User: How does this nanobody sit on its target, the putative Se/S carrier protein-like domain-containing protein from Fretibacterium?

Target: MSESTGARHYVLFPDVKNAQSLYELMKAAGVRCTFAPTPREADRCCGLAVLYQDAGERGRIERMAAENGVQVLRFFDGATGDPDRMKFC

Starting design: QVQLVEYGGGSVQAGGYLRLSCVASGSISSLNYMGWYRQAPGKERELVASIFSGGSTIYADSVKGRFTISRDNAKNTVYLQMNSLKPEDTAVYYCAADDDSENFSDYWGQGTQVTVSS

Predicted structure:
């Protein structure tokens, strides 16, 4: 079954510095990801999360965090995408 | 295919203020966030502030309460208002953006120098 169906995959962090660190490692490794505001369902986190597209990347992301000393609070699968997200143009 | 250009850098005394702007052009409708990073000599680049397409803002702990990020959609411009500047804020400031297309591409400006003298 596709693990990406119906869910958004987030990494949650204790602070912005850890979010930035893992984001940069994931980008350098070619993991498809972007920053996102922490979803409302994910209580007690800093406001910045990393959203990644492929659920199968979780193990790789966990290893990146561990090998580079990045603190992660948890992984979180949230509601599907936001169709009302504003565009810049 | 997004171009970012920073403006507003310069030199100020500690306690002063500056306002940076970042003008975006090109295929900007796909941008998820825009934000500011800074890099001081001999240090790693640090995320300073982000503003998302939905209007949410995020700040690094080191600048909370002093810096404000905002957006003017009519001008496709994001601003960083920097108040109560400290010598530790001295750095090259970069505007950055990321899109939410399947490429998830990063875009960067060329940077603008901010120097805060004691």
């Amino acid at each position: 079954m596709s693990e990406s169906t119906g869910a958004r995959h987030y990494v949650l962090f204790p602070d912005v510095k850890n979010a930035q660190s893992l984001y940069e490692l994931m980008k350098a490794a070619g993991v498809r990801c972007t920053f996102a505001p922490t979803p409302r369902e994910a209580d007690r986190c800093c406001g910045l999360a990393v959203l990644y597209q492929d659920a199968g990347e979780r193990g790789r992301i966990e290893r990146m965090a561990a090998e580079n000393g990045v603190q992660v609070l948890r992984f979180f699968d949230g509601a599907t995408g936001d169709p009302d997200r504003m565009k810049f143009c | 295919q997004v171009q970012l250009v920073e403006y507003g850098g310069g030199s100020v005394q500690a306690g002063g203020y500056l306002r940076l702007s970042c003008v975006a052009s090109g295929s900007i409708s796909s941008l998820n966030y825009m934000g500011w990073y800074r890099q001081a000599p001999g240090k790693e680049r640090e995320l300073v502030a982000s503003i998302f397409s939905g209007g949410s803002t995020i700040y690094a702990d080191s600048v909370k309460g002093r810096f404000t990020i905002s957006r003017d959609n009519a001008k496709n411009t994001v601003y960083l208002q920097m108040n109560s500047l400290k010598p530790e804020d001295t750095a090259v400031y970069y505007c950055a953006a990321d899109d939410d297309s399947e490429n998830f591409s990063d875009y960067w400006g060329q940077g603008t120098q901010v120097t805060v003298s004691s």

Advisor: Every structure and binding outcome here is a computational prediction, not an assay result. Numbering is sequential along each chain, with no antibody scheme.

In the binder's CDR2 loop, Phe52 lies against target Phe35, Ala36, Pro37 and Leu48. In CDR3, Asp98 and Asp106 engage target Tyr23 and Lys27, while Phe104 rests on target Arg32 and Cys33. CDR1 reaches target Tyr23, Thr34, Phe35 and Phe88, and the framework meets a target helix at Val16 and Gln20.

User: Can I order the binder with methionine in place of Ser29 without losing binding?

Advisor: Yes, predicted binding holds steady. This CDR1 serine only grazes target Lys87 and Phe88, and methionine finds no lasting partner. The starting design remains the running best.

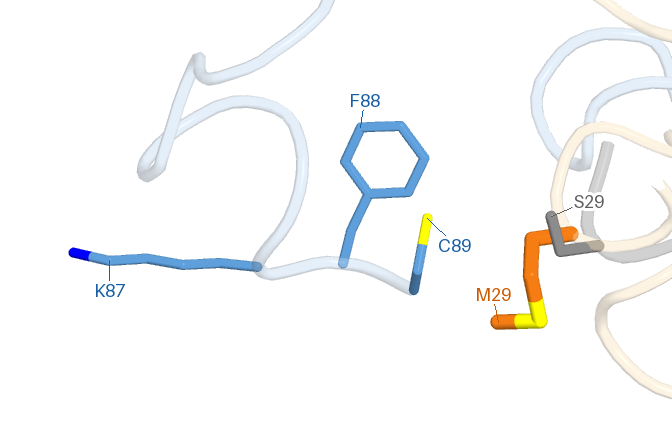
Methionine in place of Ser29 is shown with target Lys87, Phe88 and Cys89, with the old side chain gray, the new one orange and the target blue. Only one of the repeated predictions is pictured each time, with dashes for its possible hydrogen bonds; the text follows the consensus of the predictions, so the two can differ.

User: Is binding lower or higher with glutamate in place of Asp98?

Advisor: Higher, by prediction, making this the running best. Both acids hydrogen-bond to target Tyr23 and Thr34 and form a salt bridge with target Lys27. Glutamate also packs against that threonine, and binder Phe104 gains contact with target Gln53. The extra methylene probably lets the same charge sit more comfortably.

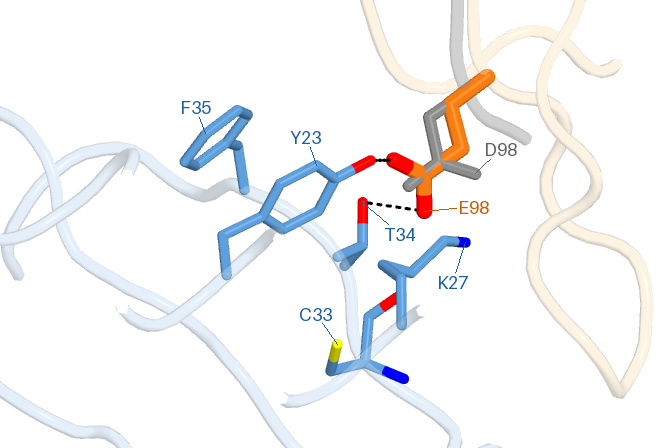
Glutamate in place of Asp98 is shown with target Tyr23, Lys27 and Thr34.

User: Building each step on the running best, does isoleucine in place of Phe52 make the binder stick better?

Advisor: No, predicted binding is far worse. The ring covers the hydrophobic target patch of Phe35, Ala36, Pro37 and Leu48, and with isoleucine the binder cannot be placed reliably. A smaller, branched side chain may be unable to cover that surface.

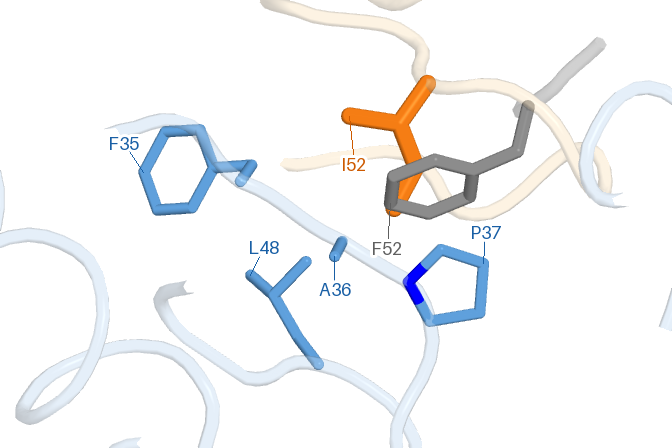
Isoleucine in place of Phe52 is shown with target Phe35, Ala36, Pro37 and Leu48.

User: Can I safely order methionine in place of Phe52 with tyrosine in place of Asp100?

Advisor: No, expect a large drop in binding. No dependable binding arrangement emerges. Binder Asp100 has no stable contact to lose, so the missing Phe52 ring is the likelier cause, though this step doesn't separate the mutations.

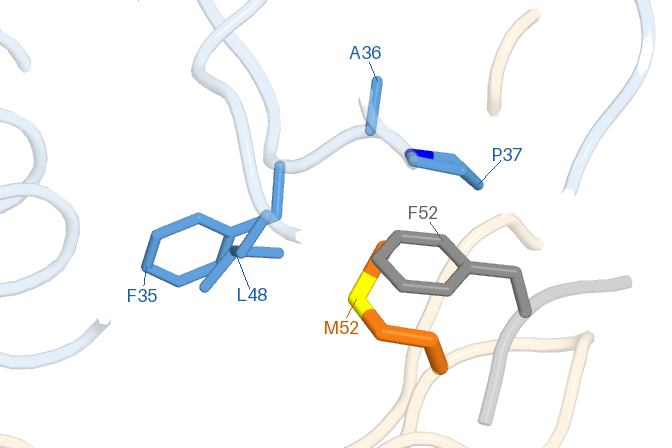
Methionine in place of Phe52 is shown with target Phe35, Ala36, Pro37 and Leu48.

User: Is binding lower or higher with alanine in place of Ser30?

Advisor: Neither; the prediction is essentially the same. Neither residue holds on to the target, so this CDR1 hydroxyl seems dispensable. The running best stays.

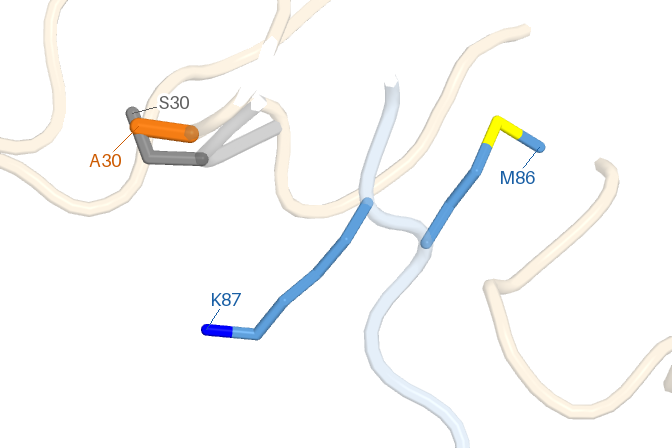
Alanine in place of Ser30 is shown with target Met86 and Lys87.

User: Do methionine in place of Ser56 and tyrosine in place of Phe104 make it stick better?

Advisor: No, modelled binding stays roughly where it is, and neither is kept. Methionine retains contact with target Pro37 and adds Phe88 and Cys89. Tyrosine preserves the ring's packing on target Arg32, Cys33, Thr34 and Gln53, and hydrogen-bonds to that glutamine. Extra contacts need not bring a net gain.

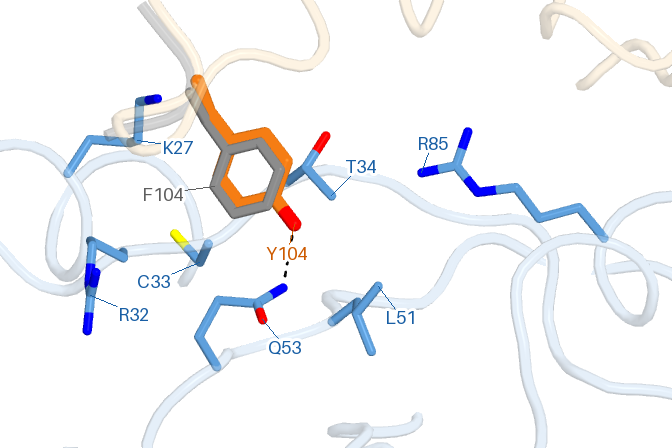
Tyrosine in place of Phe104 is shown with target Arg32, Cys33, Thr34 and Gln53.

User: Can I order isoleucine in place of Asp100 and lysine in place of Glu102 without losing binding?

Advisor: Yes, binding is expected to hold. Isoleucine gains packing against target Thr34, while lysine gives up glutamate's salt bridge to target Arg32. These may cancel, or both may matter little. The running best is unchanged.

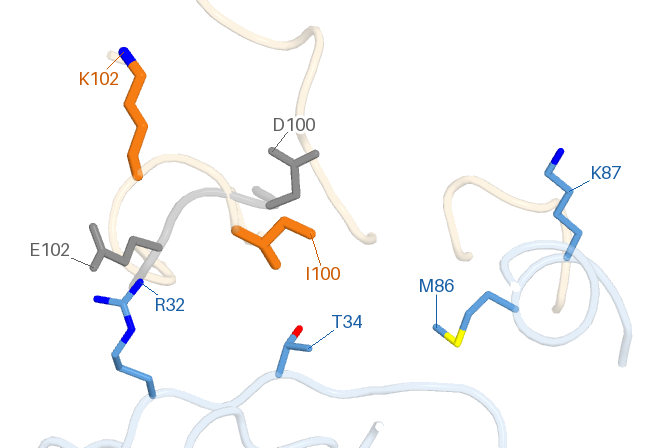
Isoleucine in place of Asp100 and lysine in place of Glu102 are shown with target Arg32 and Thr34.

User: Is binding lower or higher with threonine in place of Asn32 and aspartate in place of Glu98?

Advisor: Lower, by prediction, so both are dropped. The binder sits differently, its position 32 losing a hydrogen bond to target Thr34 and its position 98 losing the salt bridge to target Lys27. That fits the earlier preference for the longer acid, although the threonine mutation may contribute.

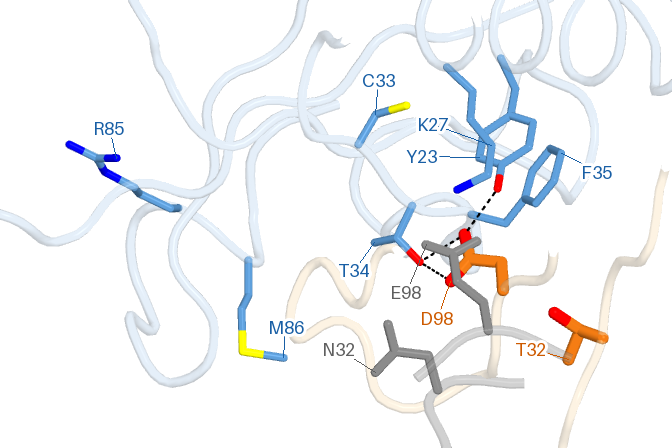
Aspartate in place of Glu98 and threonine in place of Asn32 are shown with target Tyr23, Lys27 and Thr34.

User: Does glutamate in place of both Ser56 and Asp106 make it stick better?

Advisor: Yes, predicted binding improves, and both join the running best. Glu56 touches target Pro37 as serine does. Glu106 keeps the hydrogen bond to target Tyr23 but packs against target Lys27 instead of forming a salt bridge. These contacts don't clearly explain the gain, and neither mutation can be credited alone.

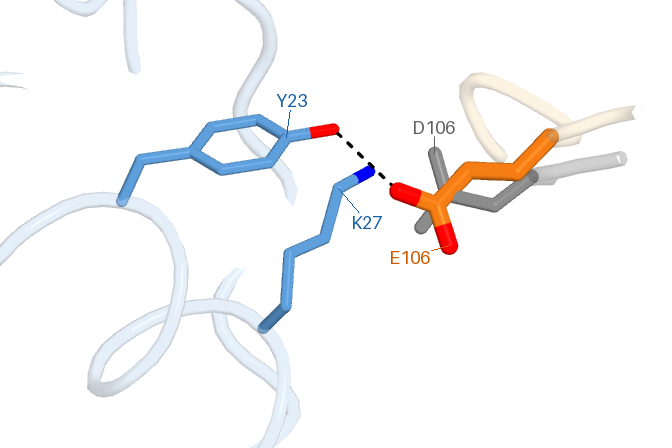
Glutamate in place of Asp106 is shown with target Tyr23 and Lys27.

User: Can I order phenylalanine in place of Tyr33 without worrying about binding?

Advisor: Yes, binding is predicted to improve, and this becomes the running best. The CDR1 ring stays against target Phe35 but loses its hydrogen bond to target Tyr23, and binder Asn32 loses its bonds to target Thr34 and Phe35. In exchange, binder Glu98 packs against target Tyr23 and bonds to the Phe35 backbone, and binder Ile58 reaches target Pro37. Removing the hydroxyl may let the glutamate settle closer.

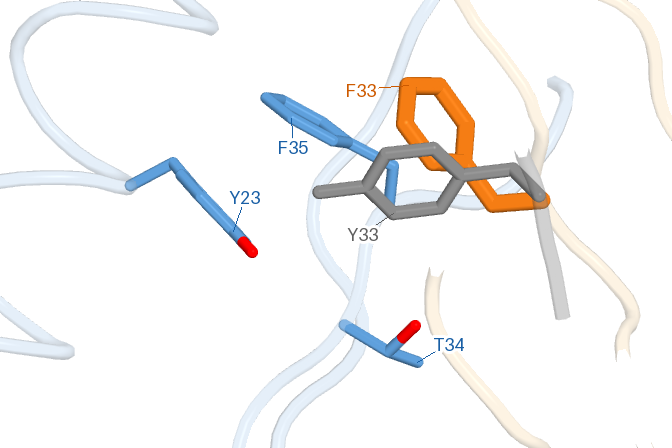
Phenylalanine in place of Tyr33 is shown with target Tyr23, Thr34 and Phe35.

User: Is binding lower or higher with glutamate in place of Thr57 and tyrosine in place of Glu98?

Advisor: Much lower, as computed, so neither is kept. Tyrosine lies against target Tyr23 and Phe35 but loses Glu98's hydrogen bonds and its salt bridge to target Lys27. Binder position 57 makes no lasting contact either way, so the lost polar network is the likelier cause.

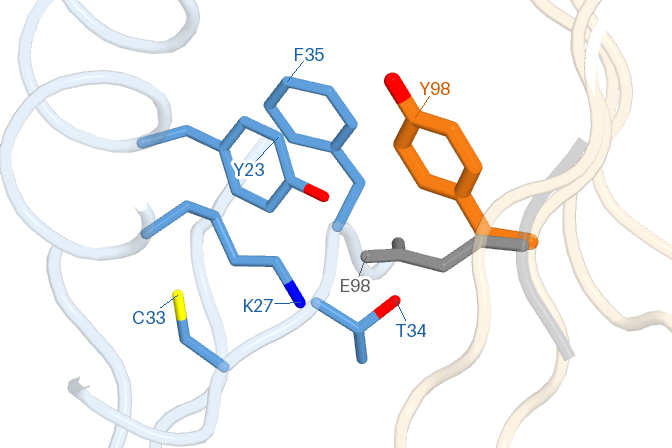
Tyrosine in place of Glu98 is shown with target Tyr23, Lys27, Thr34 and Phe35.

User: Does serine in place of Thr57 make it stick better?

Advisor: No, predicted binding is about the same. Neither side chain engages the target from this CDR2 position, so threonine's methyl group appears unimportant. The running best stands.

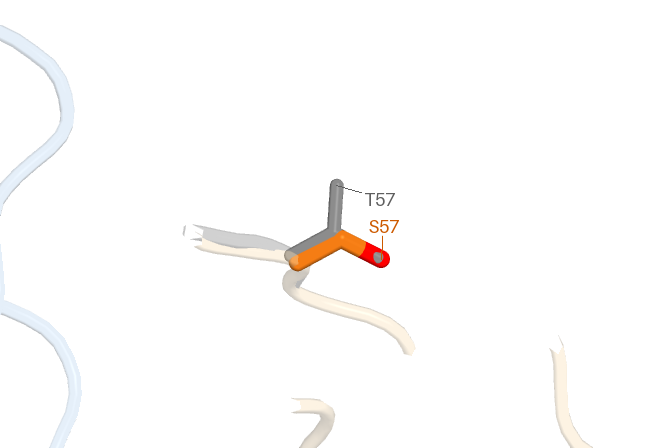
Serine in place of Thr57 is shown with no target residue near enough to draw.

User: Can I order histidine in place of Phe104 without losing binding?

Advisor: No, predicted binding falls sharply, so phenylalanine stays. Histidine keeps the backbone hydrogen bond to target Lys27 and the packing on Cys33 and Thr34, but loses target Arg32 and Gln53. Binder Asn32 regains its hydrogen bonds, while Ile58 and Glu98 each give up some contact. The smaller, more polar ring seems a poor cover for this surface.

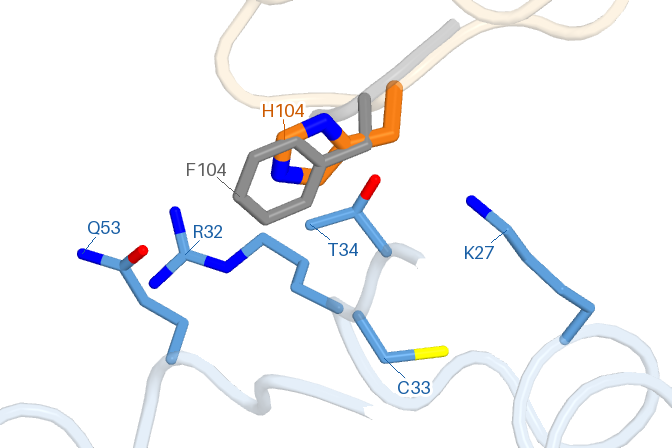
Histidine in place of Phe104 is shown with target Arg32, Cys33, Thr34 and Gln53.

User: Is binding lower or higher with leucine in place of Phe52?

Advisor: Far lower, by prediction, and leucine is discarded. As with isoleucine, no trustworthy pose appears. The target patch around Pro37 seems to need a broad, flat ring, beyond mere hydrophobicity.

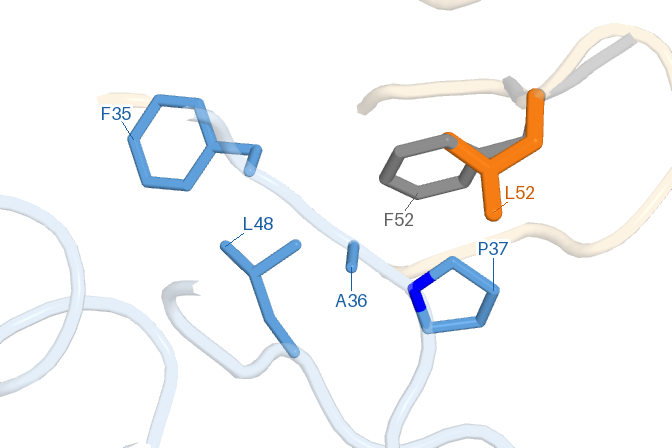
Leucine in place of Phe52 is laid onto the earlier design's pose, with target Phe35, Ala36, Pro37 and Leu48.

User: Does glutamine in place of Phe104 make it stick better?

Advisor: No, it makes modelled binding much worse and isn't kept. Glutamine hydrogen-bonds to target Lys27 and the Cys33 backbone, but the ring's packing disappears, and binder Ile58 and Glu98 lose contacts too. Polar bonds apparently cannot replace that nonpolar surface.

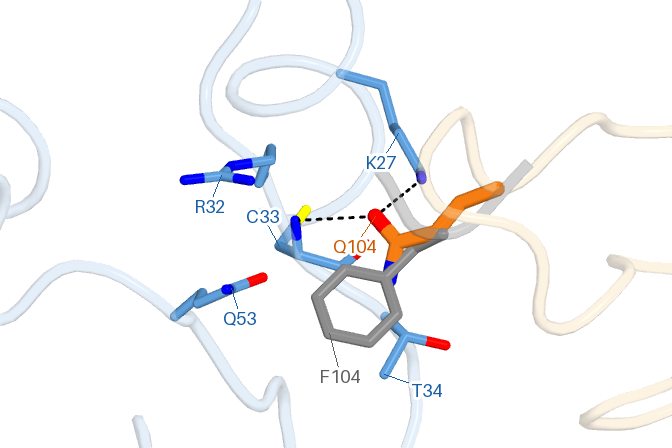
Glutamine in place of Phe104 is shown with target Lys27, Arg32, Cys33 and Gln53.

User: Can I safely order threonine in place of Ser50 with serine in place of Phe104?

Advisor: No, binding is expected to drop, so the running best stays. Binder position 50 loses a faint touch on target Leu48, and Ser104 retains only the backbone bond to target Lys27. Lost ring packing is a plausible cause, but the contacts don't explain why this pair costs less than histidine or glutamine alone.

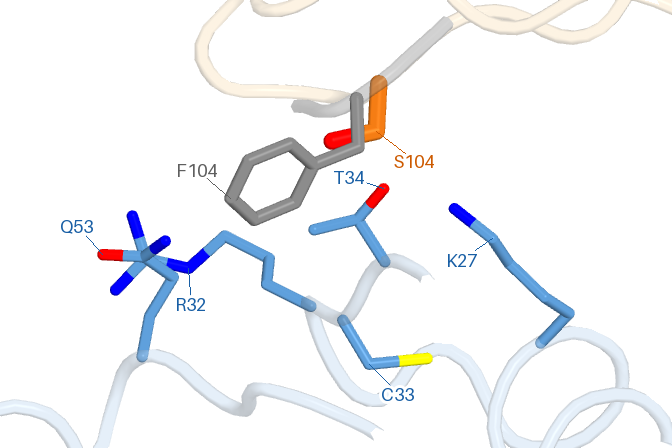
Serine in place of Phe104 is shown with target Lys27, Arg32, Cys33 and Gln53.

User: Is binding lower or higher with arginine in place of Ser53 and tryptophan in place of Tyr59?

Advisor: Lower, by prediction, and both CDR2 mutations are dropped. Binder position 53 has no persistent contact in the running best or the variant, and either ring at 59 only brushes target Val16. The contacts leave this loss unexplained.

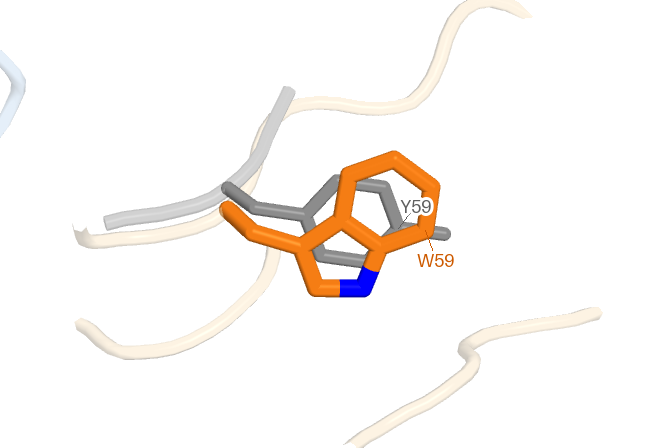
Tryptophan in place of Tyr59 is shown with no target residue near enough to draw.

User: Does lysine in place of Phe104 make it stick better?

Advisor: No, predicted binding is far worse, so the ring stays. The backbone bond to target Lys27 survives, but the side-chain packing goes, and binder Ile58 and Glu98 again lose contacts. As with the other polar replacements, lost ring coverage probably matters, and a positive charge near target Arg32 may add to the cost.

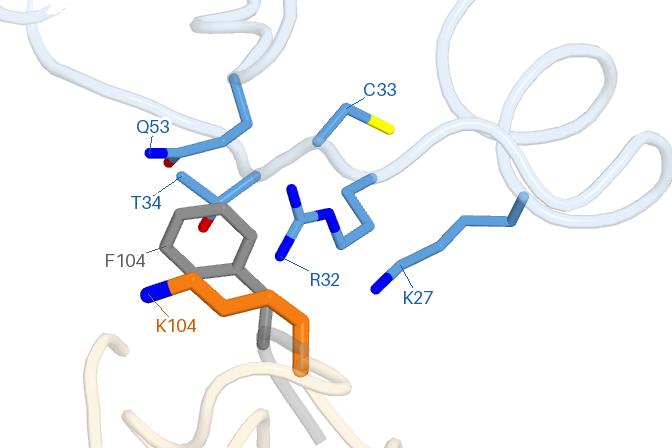
Lysine in place of Phe104 is shown with target Lys27, Arg32, Cys33 and Gln53.

User: Can I order glycine in place of Asn32 and aspartate in place of Phe52 without losing binding?

Advisor: No, expect a large loss; neither is kept. The binder has no reliable placement. Aspartate would bring a charge to the hydrophobic target patch, and glycine may loosen CDR1, though their effects aren't separated.

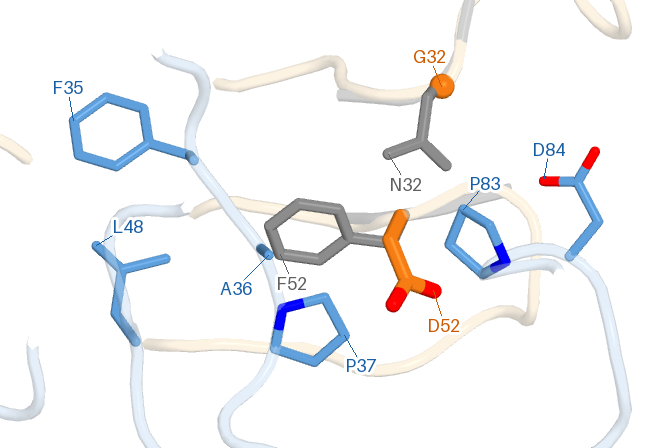
Aspartate in place of Phe52 and glycine in place of Asn32 are laid onto the earlier design's pose, with target Phe35, Ala36, Pro37 and Leu48.

User: Which design is best overall?

Advisor: The one with phenylalanine in place of Tyr33 and glutamate in place of Ser56, Asp98 and Asp106. Its predicted binding is far better than the starting design's, and its interface is modelled with confidence.

Final design: QVQLVEYGGGSVQAGGYLRLSCVASGSISSLNFMGWYRQAPGKERELVASIFSGGETIYADSVKGRFTISRDNAKNTVYLQMNSLKPEDTAVYYCAAEDDSENFSEYWGQGTQVTVSS

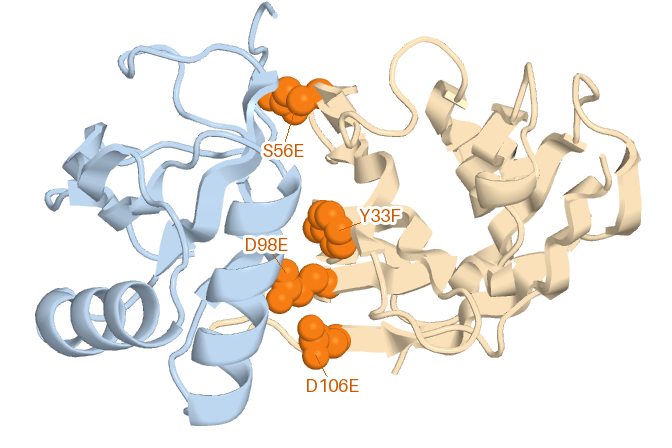
The final complex is shown with the target pale blue, the binder pale orange and the side chains that differ from the start as orange spheres.

User: What does this target want from a binder?

Advisor: The predictions favor aromatic anchors around an acidic center. Binder Phe52 covers target Phe35, Ala36, Pro37 and Leu48. Binder Phe104 covers target Arg32, Cys33, Thr34 and Gln53, where tyrosine also seems tolerated, though it appears only alongside another mutation.

At binder position 98, they favor glutamate, which links target Tyr23, Lys27, Thr34 and the Phe35 backbone, and at binder position 33, phenylalanine over tyrosine. Binder Glu56 and Glu106 are favored as a pair. Binder Ile58 extends the hydrophobic contact, while framework Tyr37, Arg45 and Leu47 hold target Gln20, though no step tests these.

Binder positions 29, 30 and 57 accept the single mutations tried, without benefit. The predictions argue against aliphatic or charged replacements for Phe52, against histidine, glutamine, serine or lysine in place of Phe104, and against shortening Glu98 or removing its charge.